Reading the amphi-Trp domain surface: what a nanobody needs around one helix leucine

A leucine on the face of a helix is the residue to notice first on this target, the amphi-Trp domain-containing protein from Rhodobacterales: MDHPDGKFLHESLQDRKSVKALLEALTKAIGKGELTLNDDDNALTLPLDKLLSLMIKADRTDGRCSVDIRLTWTEQASAAAKKTNPSVS

That leucine is L22. On the target it sits with A21, A25 and L26 on the helix, close to L35 and L37 on a strand, so the middle of the site is greasy. The rim is different: D15 and D40 are acidic, K17 and K28 are basic, and F8, H10, L13 and Q14 sit in loops.

The binder is a nanobody, numbered straight along the chain: QVQLVESGGGLVQPGGSLRLSCAASGSISRFNEMGWYRQAPGEQRESVASMNLLGFTEYADSVKGRFTISRDNAKNTVALQMNSLKPEDTAVYYCHAYLVTRAGTYDYWGQGTQVTVSS

Predicted complex (target, then binder):
């Protein structure tokens, strides 16, 4: 079954304990090959490919710190086997 | 001030089901985590189930497959569906919420609701 297109955005204040717990949950989902994000109003399901592109970008400027982690992939479409078109009559 | 009020406890036979509910005085979408703990007589309080802001859940090994945590933002409640109940599930069940603010972190607890599993 195809998953619908969609977007999911979340922003919140977290302490180190709660960020750690969230990342542990994400790690488990990645290992299972499917990530579902849900805020009761919206849900987004992302089936993961076997190969993922990982980018990590970090900055420290004037005591302001950030880390960006981006995973990208193209999901493998599940398609019926293509019929060989046997000929033009 | 946050208040949490549990309901739905009671007496049930082994193998039965109960649904606990926790009503919050404020929006539950504010909490970084909500969940359920339980405490049997003479035992320490233990975590049973939890859910975070993104809907990820965790369960104690002893309840996996039998208990399900869920939330209803419209009703401002979090629930615990308890199936296939066993005598060892007998305990007072407490709703818990964890809140992170710029002023500090806070744990909020309900008063508890008794669950008794006995023939």
């Amino acid at each position: 079954m195809d998953h619908p297109d969609g977007k999911f955005l979340h922003e919140s204040l977290q302490d180190r304990k709660s960020v750690k717990a969230l990342l542990e949950a994400l790690t488990k989902a990645i290992g299972k090959g499917e990530l579902t994000l849900n805020d009761d109003d919206n849900a987004l399901t992302l089936p993961l490919d076997k190969l993922l592109s990982l980018m990590i970008k970090a900055d420290r400027t004037d005591g302001r710190c950030s880390v960006d982690i981006r995973l990208t992939w193209t999901e493998q479409a599940s398609a019926a086997a293509k019929k060989t078109n046997p000929s033009v009559s | 001030q946050v208040q949490l009020v549990e309901s739905g406890g009671g007496l049930v036979q082994p193998g039965g089901s109960l649904r606990l509910s926790c009503a919050a005085s404020g929006s539950i979408s504010r909490f970084n985590e909500m969940g359920w703990y339980r405490q049997a007589p003479g035992e320490q309080r233990e975590s049973v189930a939890s859910m975070n802001l993104l809907g990820f859940t965790e369960y104690a090994d002893s309840v996996k497959g039998r208990f399900t945590i869920s939330r209803d933002n419209a009703k401002n409640t979090v629930a615990l569906q308890m199936n296939s109940l066993k005598p060892e599930d007998t305990a007072v069940y407490y709703c818990h919420a964890y809140l992170v603010t710029r002023a500090g972190t806070y744990d909020y607890w309900g008063q508890g609701t008794q669950v008794t599993v006995s023939s």

All the structures here, and all the verdicts on binding, are computed; nobody has measured an affinity to back them up. The modelling gives no dependable pose for this starting design, so its contacts are unknown. It is the first reference.

The first design carries F56T in CDR2 plus Y98S and V100F in CDR3. It is expected to be a weaker binder than the reference. Neither version has a trustworthy pose, so the contacts can't say why. Threonine and serine do give up two large aromatic rings, which may matter, but three edits came together and none can be singled out. The reference stays as it was.

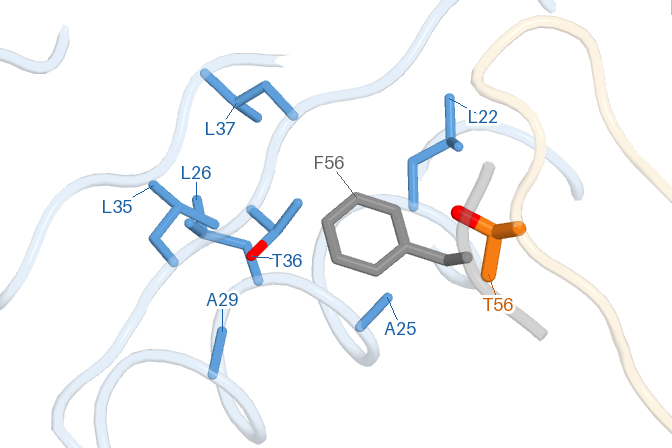
Close-up of F56T, with the old side chain gray, the new one orange and target residues including L22, L26, L35 and L37 blue. Each close-up shows one of several predicted models, with close polar atoms joined by dashes; the text counts only contacts that most of the models share.

Next comes V100P + R102V, both in CDR3. The pair is expected to reduce affinity, and the starting design remains the reference. Proline restricts the backbone and valine removes a positive charge; either could be the cause, and without a reliable pose the model doesn't settle it.

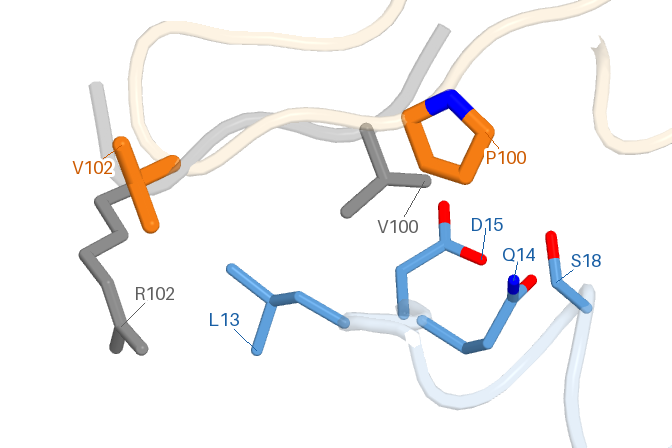
Close-up of V100P and R102V, with the target's L13, Q14, D15 and S18 drawn.

E58D in CDR2 is joined by T101F in CDR3. Again the design is expected to be a weaker binder, so it is dropped. Aspartate keeps the charge of glutamate on a shorter side chain, while phenylalanine is far bulkier than threonine. No contacts are resolved that would apportion the loss.

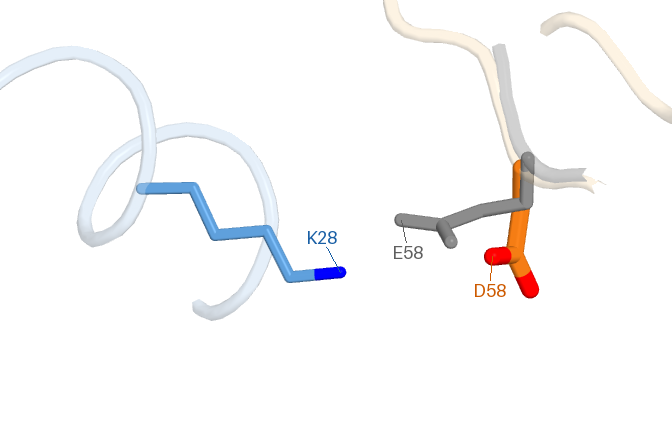
Close-up of E58D, with the target's K28 drawn.

L54H (CDR2) + T105N (CDR3) is the next design. Affinity is expected to fall, and the reference doesn't change. Histidine is more polar than leucine, which would be a handicap if position 54 faces the greasy part of the site, but that is a guess while the pose is uncertain.

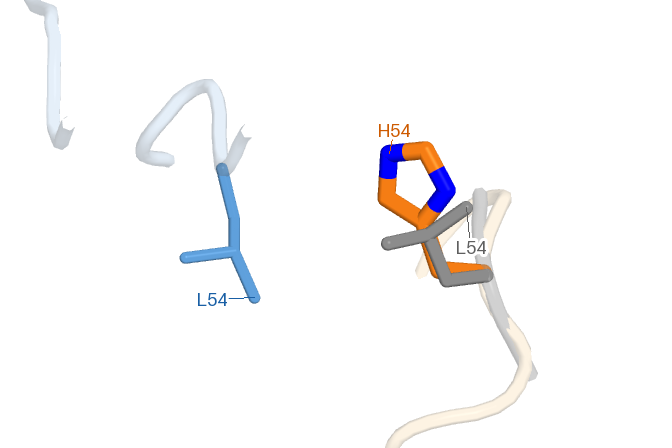
Close-up of the binder edit L54H, the old binder laid onto the new pose, with the target's own L54 drawn.

V100L is a single edit in CDR3. The design is expected to be a weaker binder than the reference, which is kept. Valine and leucine are both greasy, so size or shape is a likelier reason than polarity, though no dependable contacts exist to confirm it.

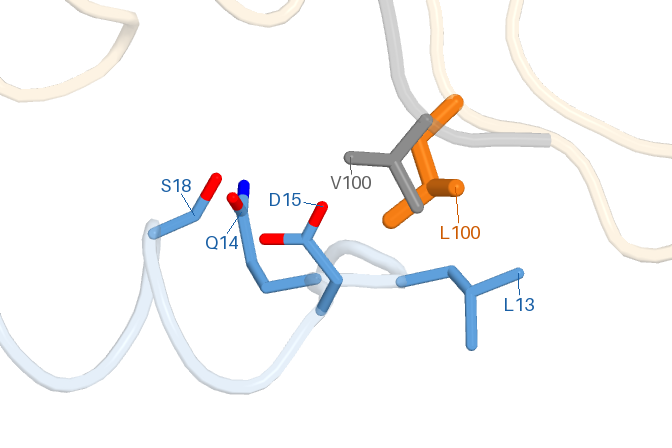
Close-up of V100L, with the target's L13, Q14, D15 and S18 drawn.

Y98H, also alone and also in CDR3, swaps a phenol ring for an imidazole. It is expected to reduce affinity, and here the loss does belong to one residue. Histidine is smaller and lacks tyrosine's hydroxyl, which may be why; the contacts themselves are unresolved. The reference stands.

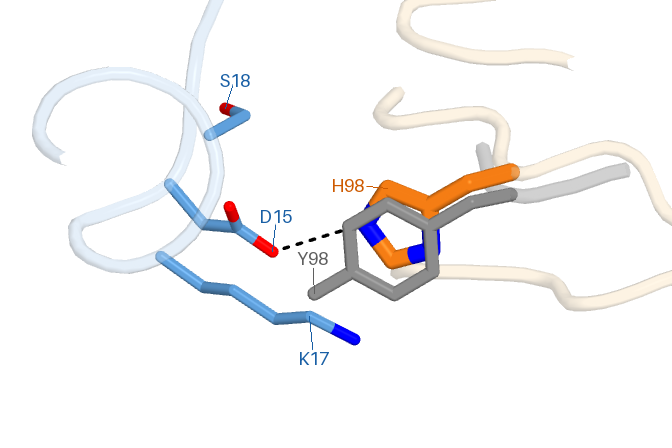
Close-up of Y98H, with the target's D15, K17 and S18 drawn.

N52L changes one CDR2 residue from polar to greasy. This design is expected to be a stronger binder, and it becomes the new reference. The old asparagine had no reliable pose; the new L52 rests against the target's A21 and L22. A greasy side chain probably suits that patch better than an amide.

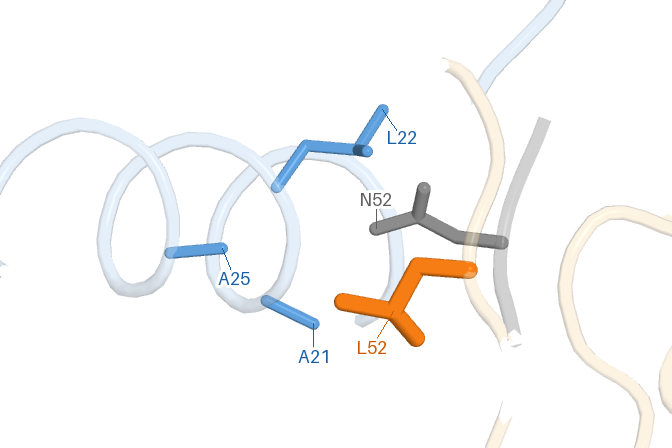
Close-up of N52L, with the target's A21, L22 and A25 drawn.

L52R + L54K changes two CDR2 residues of that new reference. The design is expected to be a far weaker binder and is set aside. In the reference, L52 covers A21 and L22, while L54 touches F8, H10 and L37 and its backbone hydrogen-bonds with the backbone of N38. With the edits, no dependable pose remains. Putting charged groups against greasy residues is the probable cost, though the two edits can't be separated.

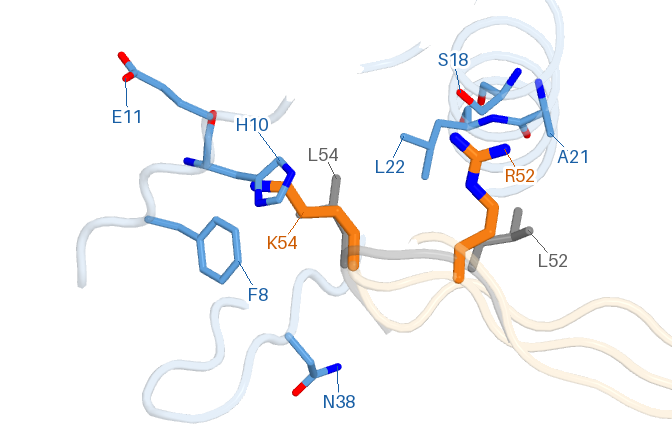
Close-up of L52R and L54K, the variant laid onto the earlier design's pose, with target residues including F8, H10, A21, L22 and N38 drawn.

Y98R + T105R places two arginines in CDR3. Affinity is expected to drop sharply, so the reference holds. Before the edits, Y98 hydrogen-bonds to the target's D15 and packs against it, and T105 touches D15 too. Afterwards neither contact can be placed with confidence. Opposite charge near D15 evidently doesn't make up for what is lost, perhaps because the aromatic ring is gone.

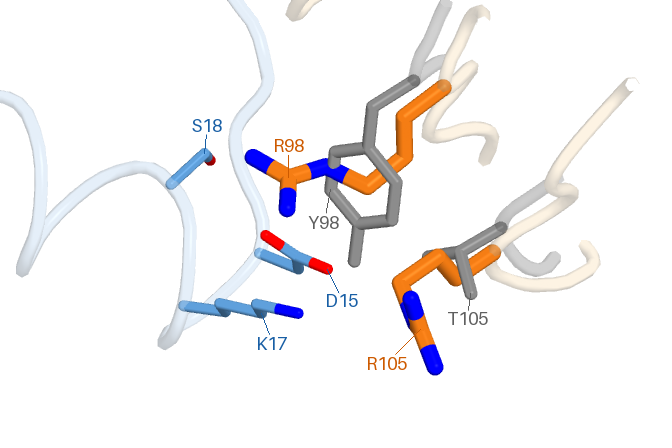
Close-up of Y98R and T105R, with the target's D15, K17 and S18 drawn.

L53V in CDR2 arrives with Y98D in CDR3. The result is expected to be a much weaker binder, and it is not kept. L53 had been touching H10, and Y98 had been bonded to D15; both contacts are lost from view. An aspartate facing D15 would set like charges against each other, a plausible reason, but L53V may contribute.

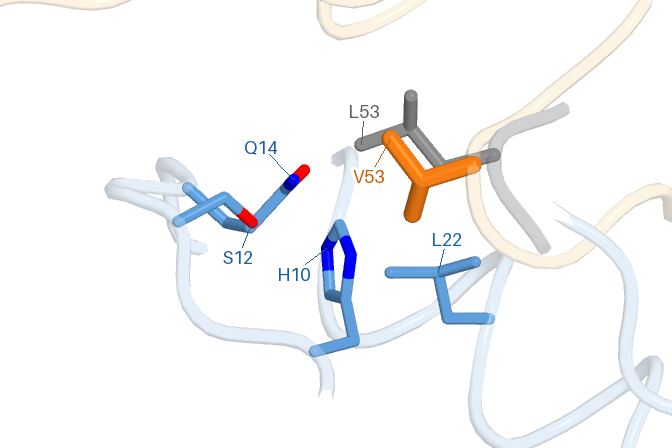
Close-up of L53V, with the target's H10, S12, Q14 and L22 drawn.

Y98R + V100P + T105Y rewrites three CDR3 positions. Affinity is expected to suffer a large loss, leaving the reference in place. V100 had packed against L13, Q14 and D15, with Y98 and T105 both at D15, and none of this survives in a reliable pose. Losing the tyrosine at 98 is a reasonable suspect, but the trio hides each share.

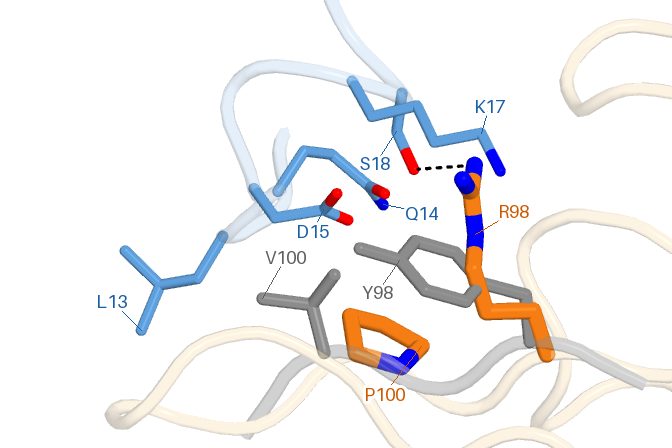
Close-up of Y98R and V100P, with the target's L13, Q14, D15, K17 and S18 drawn.

L53K + L54M edits two neighbours in CDR2. The design is expected to enhance affinity and becomes the reference. K53 keeps the contact with H10 and adds L22. M54 keeps F8, H10, L37 and the backbone hydrogen bond with N38, and also gains L22; elsewhere, Y98 now reaches K17. Methionine is greasy and flexible, which probably helps it cover this patch, but the credit belongs to the pair.

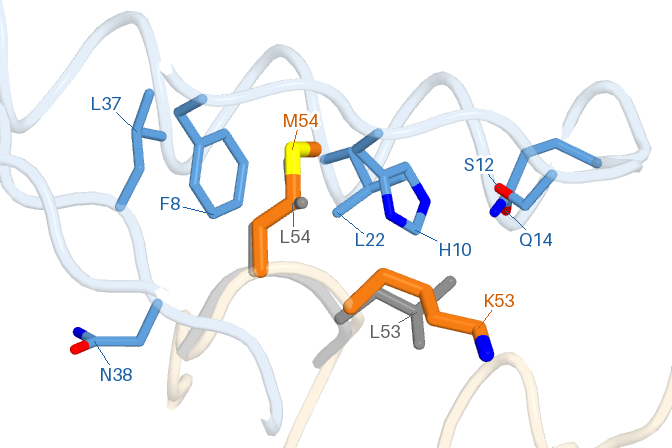
Close-up of L53K and L54M, with target residues including F8, H10, L22, L37 and N38 drawn.

M54R in CDR2 comes with R102Y in CDR3. This design is expected to be a far weaker binder, so the reference is unchanged. M54 had been sitting on F8, H10, L22 and L37, whereas R102 made only slight contact with L13. The pose is lost. A charge among greasy residues is the likelier culprit, though R102Y isn't cleared.

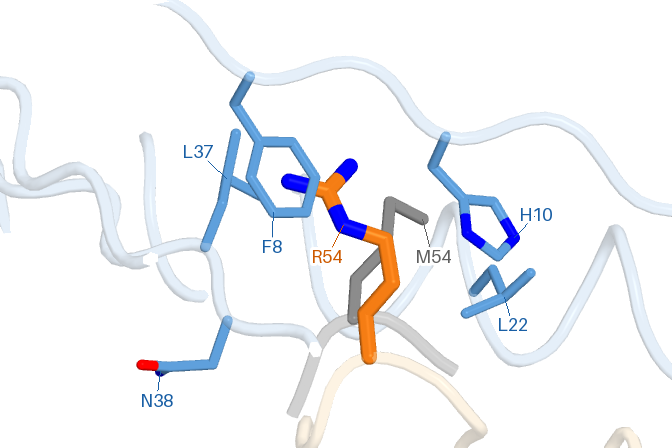
Close-up of M54R, the variant laid onto the earlier design's pose, with the target's F8, H10, L22, L37 and N38 drawn.

G55E + E58K in CDR2 and V100I in CDR3 make the next design. Its affinity is expected to be about the same, and the reference is retained. I100 keeps V100's contacts with L13, Q14 and D15, as might be expected of a similar greasy side chain. E55 packs against N38 in place of G55's backbone hydrogen bond, and K58 gives up E58's salt bridge with K28 for a faint touch on A21. M54 also loses L22 and its bond with N38, and T105 loses D15. The contacts alone don't explain why so little changes overall.

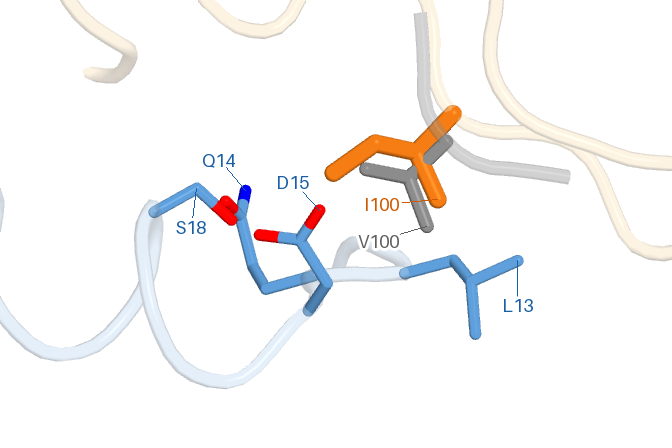
Close-up of V100I, with the target's L13, Q14, D15 and S18 drawn.

F56I is a single CDR2 edit. It is expected to reduce affinity by a wide margin, and the reference stays. F56 spans A25, L26, L35 and L37; I56 touches only L22 and A25, and T105 loses its contact with D15. Isoleucine is greasy as well, so its smaller reach is the probable problem.

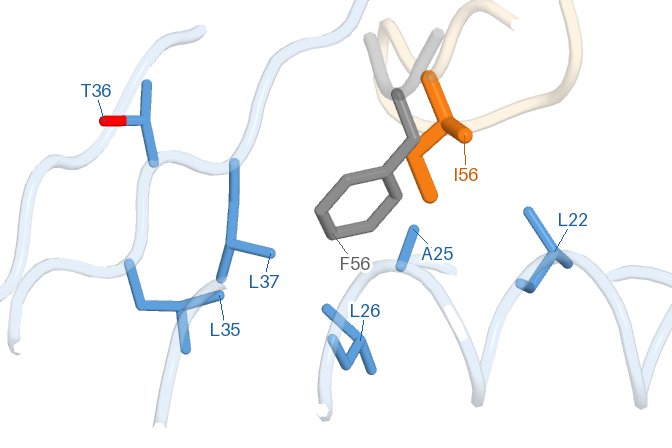
Close-up of F56I, with target residues including L22, A25, L26, L35 and L37 drawn.

E33A (CDR1) + G55R (CDR2) + T105S (CDR3) spreads three edits across the loops. The design is expected to be a stronger binder and takes over as the reference. Position 33 has no steady target contact before or after. R55 packs against N38, where G55 had a backbone hydrogen bond; S105 hydrogen-bonds to D15, where T105 only packed. F56 gains L22, while M54 loses its backbone bond with N38. Less negative and more positive charge may suit a target with acidic residues nearby, but no single edit earns the credit.

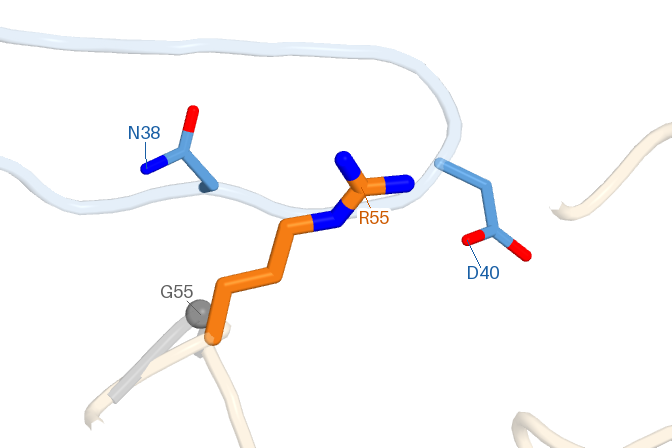
Close-up of G55R, with the target's N38 and D40 drawn.

F56M returns to the CDR2 phenylalanine, alone. The predicted affinity is essentially unchanged, so the reference is kept. F56 now covers L22, A25, L26, L35 and L37; M56 keeps the first three and loses the two strand leucines. Methionine's long, greasy side chain probably preserves enough of the contact.

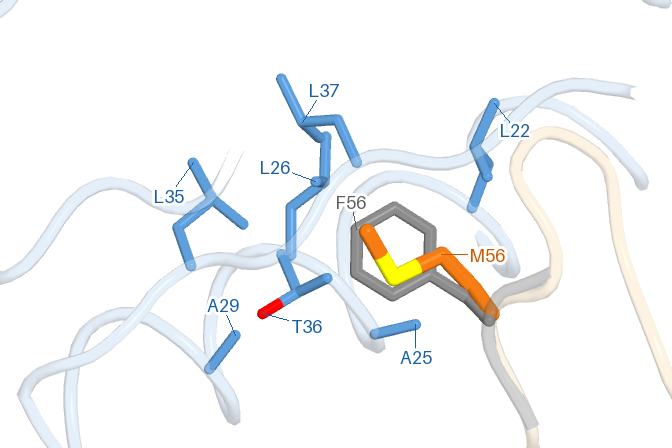
Close-up of F56M, with target residues including L22, A25, L26, L35 and L37 drawn.

Y106F removes one hydroxyl in CDR3. No real difference in affinity is expected, and the reference remains. Neither side chain has a steady contact with the target, which fits the flat result.

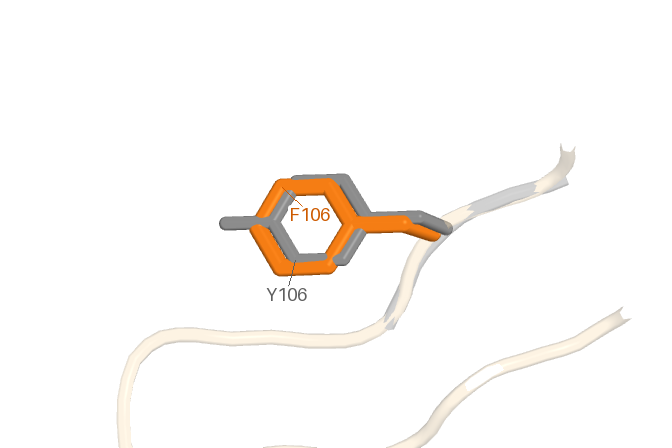
Close-up of Y106F, where no target residue is close enough to be drawn.

The best design overall is therefore the one with N52L, L53K, L54M, E33A, G55R and T105S, expected to be a far stronger binder than the start, through an interface modelled with moderate confidence: QVQLVESGGGLVQPGGSLRLSCAASGSISRFNAMGWYRQAPGEQRESVASMLKMRFTEYADSVKGRFTISRDNAKNTVALQMNSLKPEDTAVYYCHAYLVTRAGSYDYWGQGTQVTVSS

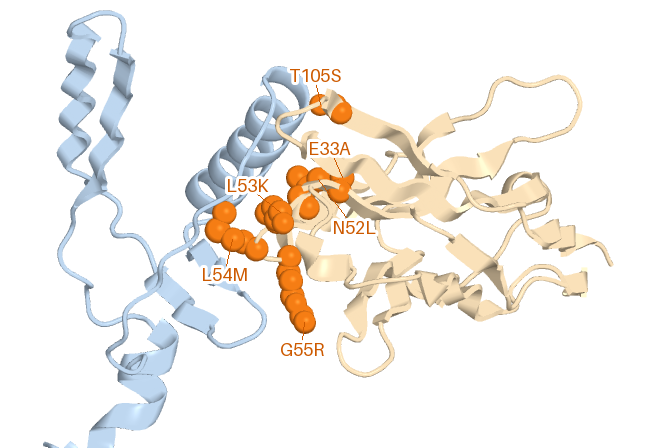
The whole final complex, target pale blue and binder pale orange, with the side chains that differ from the start shown as orange spheres.

What does this target want from a binder? The predictions favor greasy side chains from CDR2 over the helix and strand. Position 52 wants leucine over A21 and L22, the clearest single gain. Position 54 wants leucine or methionine near F8, H10 and L22; every design with histidine, lysine or arginine there falls, though always alongside another edit. Position 56 wants a long greasy reach: phenylalanine and methionine look equivalent, and isoleucine falls well short. Lysine at 53 works beside M54, touching H10 and L22.

In CDR3, the predictions favor keeping Y98 on D15, K17 and S18. Histidine alone weakens it, and serine, arginine and aspartate appear only in losing combinations. V100 suits L13, Q14 and D15; isoleucine is tolerated within a combination, leucine is not on its own. At 105, a small hydroxyl residue facing D15 looks safest. Around these, N32 hydrogen-bonds to Q14 and the backbone of L13, while R71 and N73 both engage D40.

Position 55 seems tolerant, and 58 is unresolved: E58 now lies near the like-charged E24. Above all, avoid charge against the greasy centre, and don't expect a positive charge to replace the tyrosine at D15.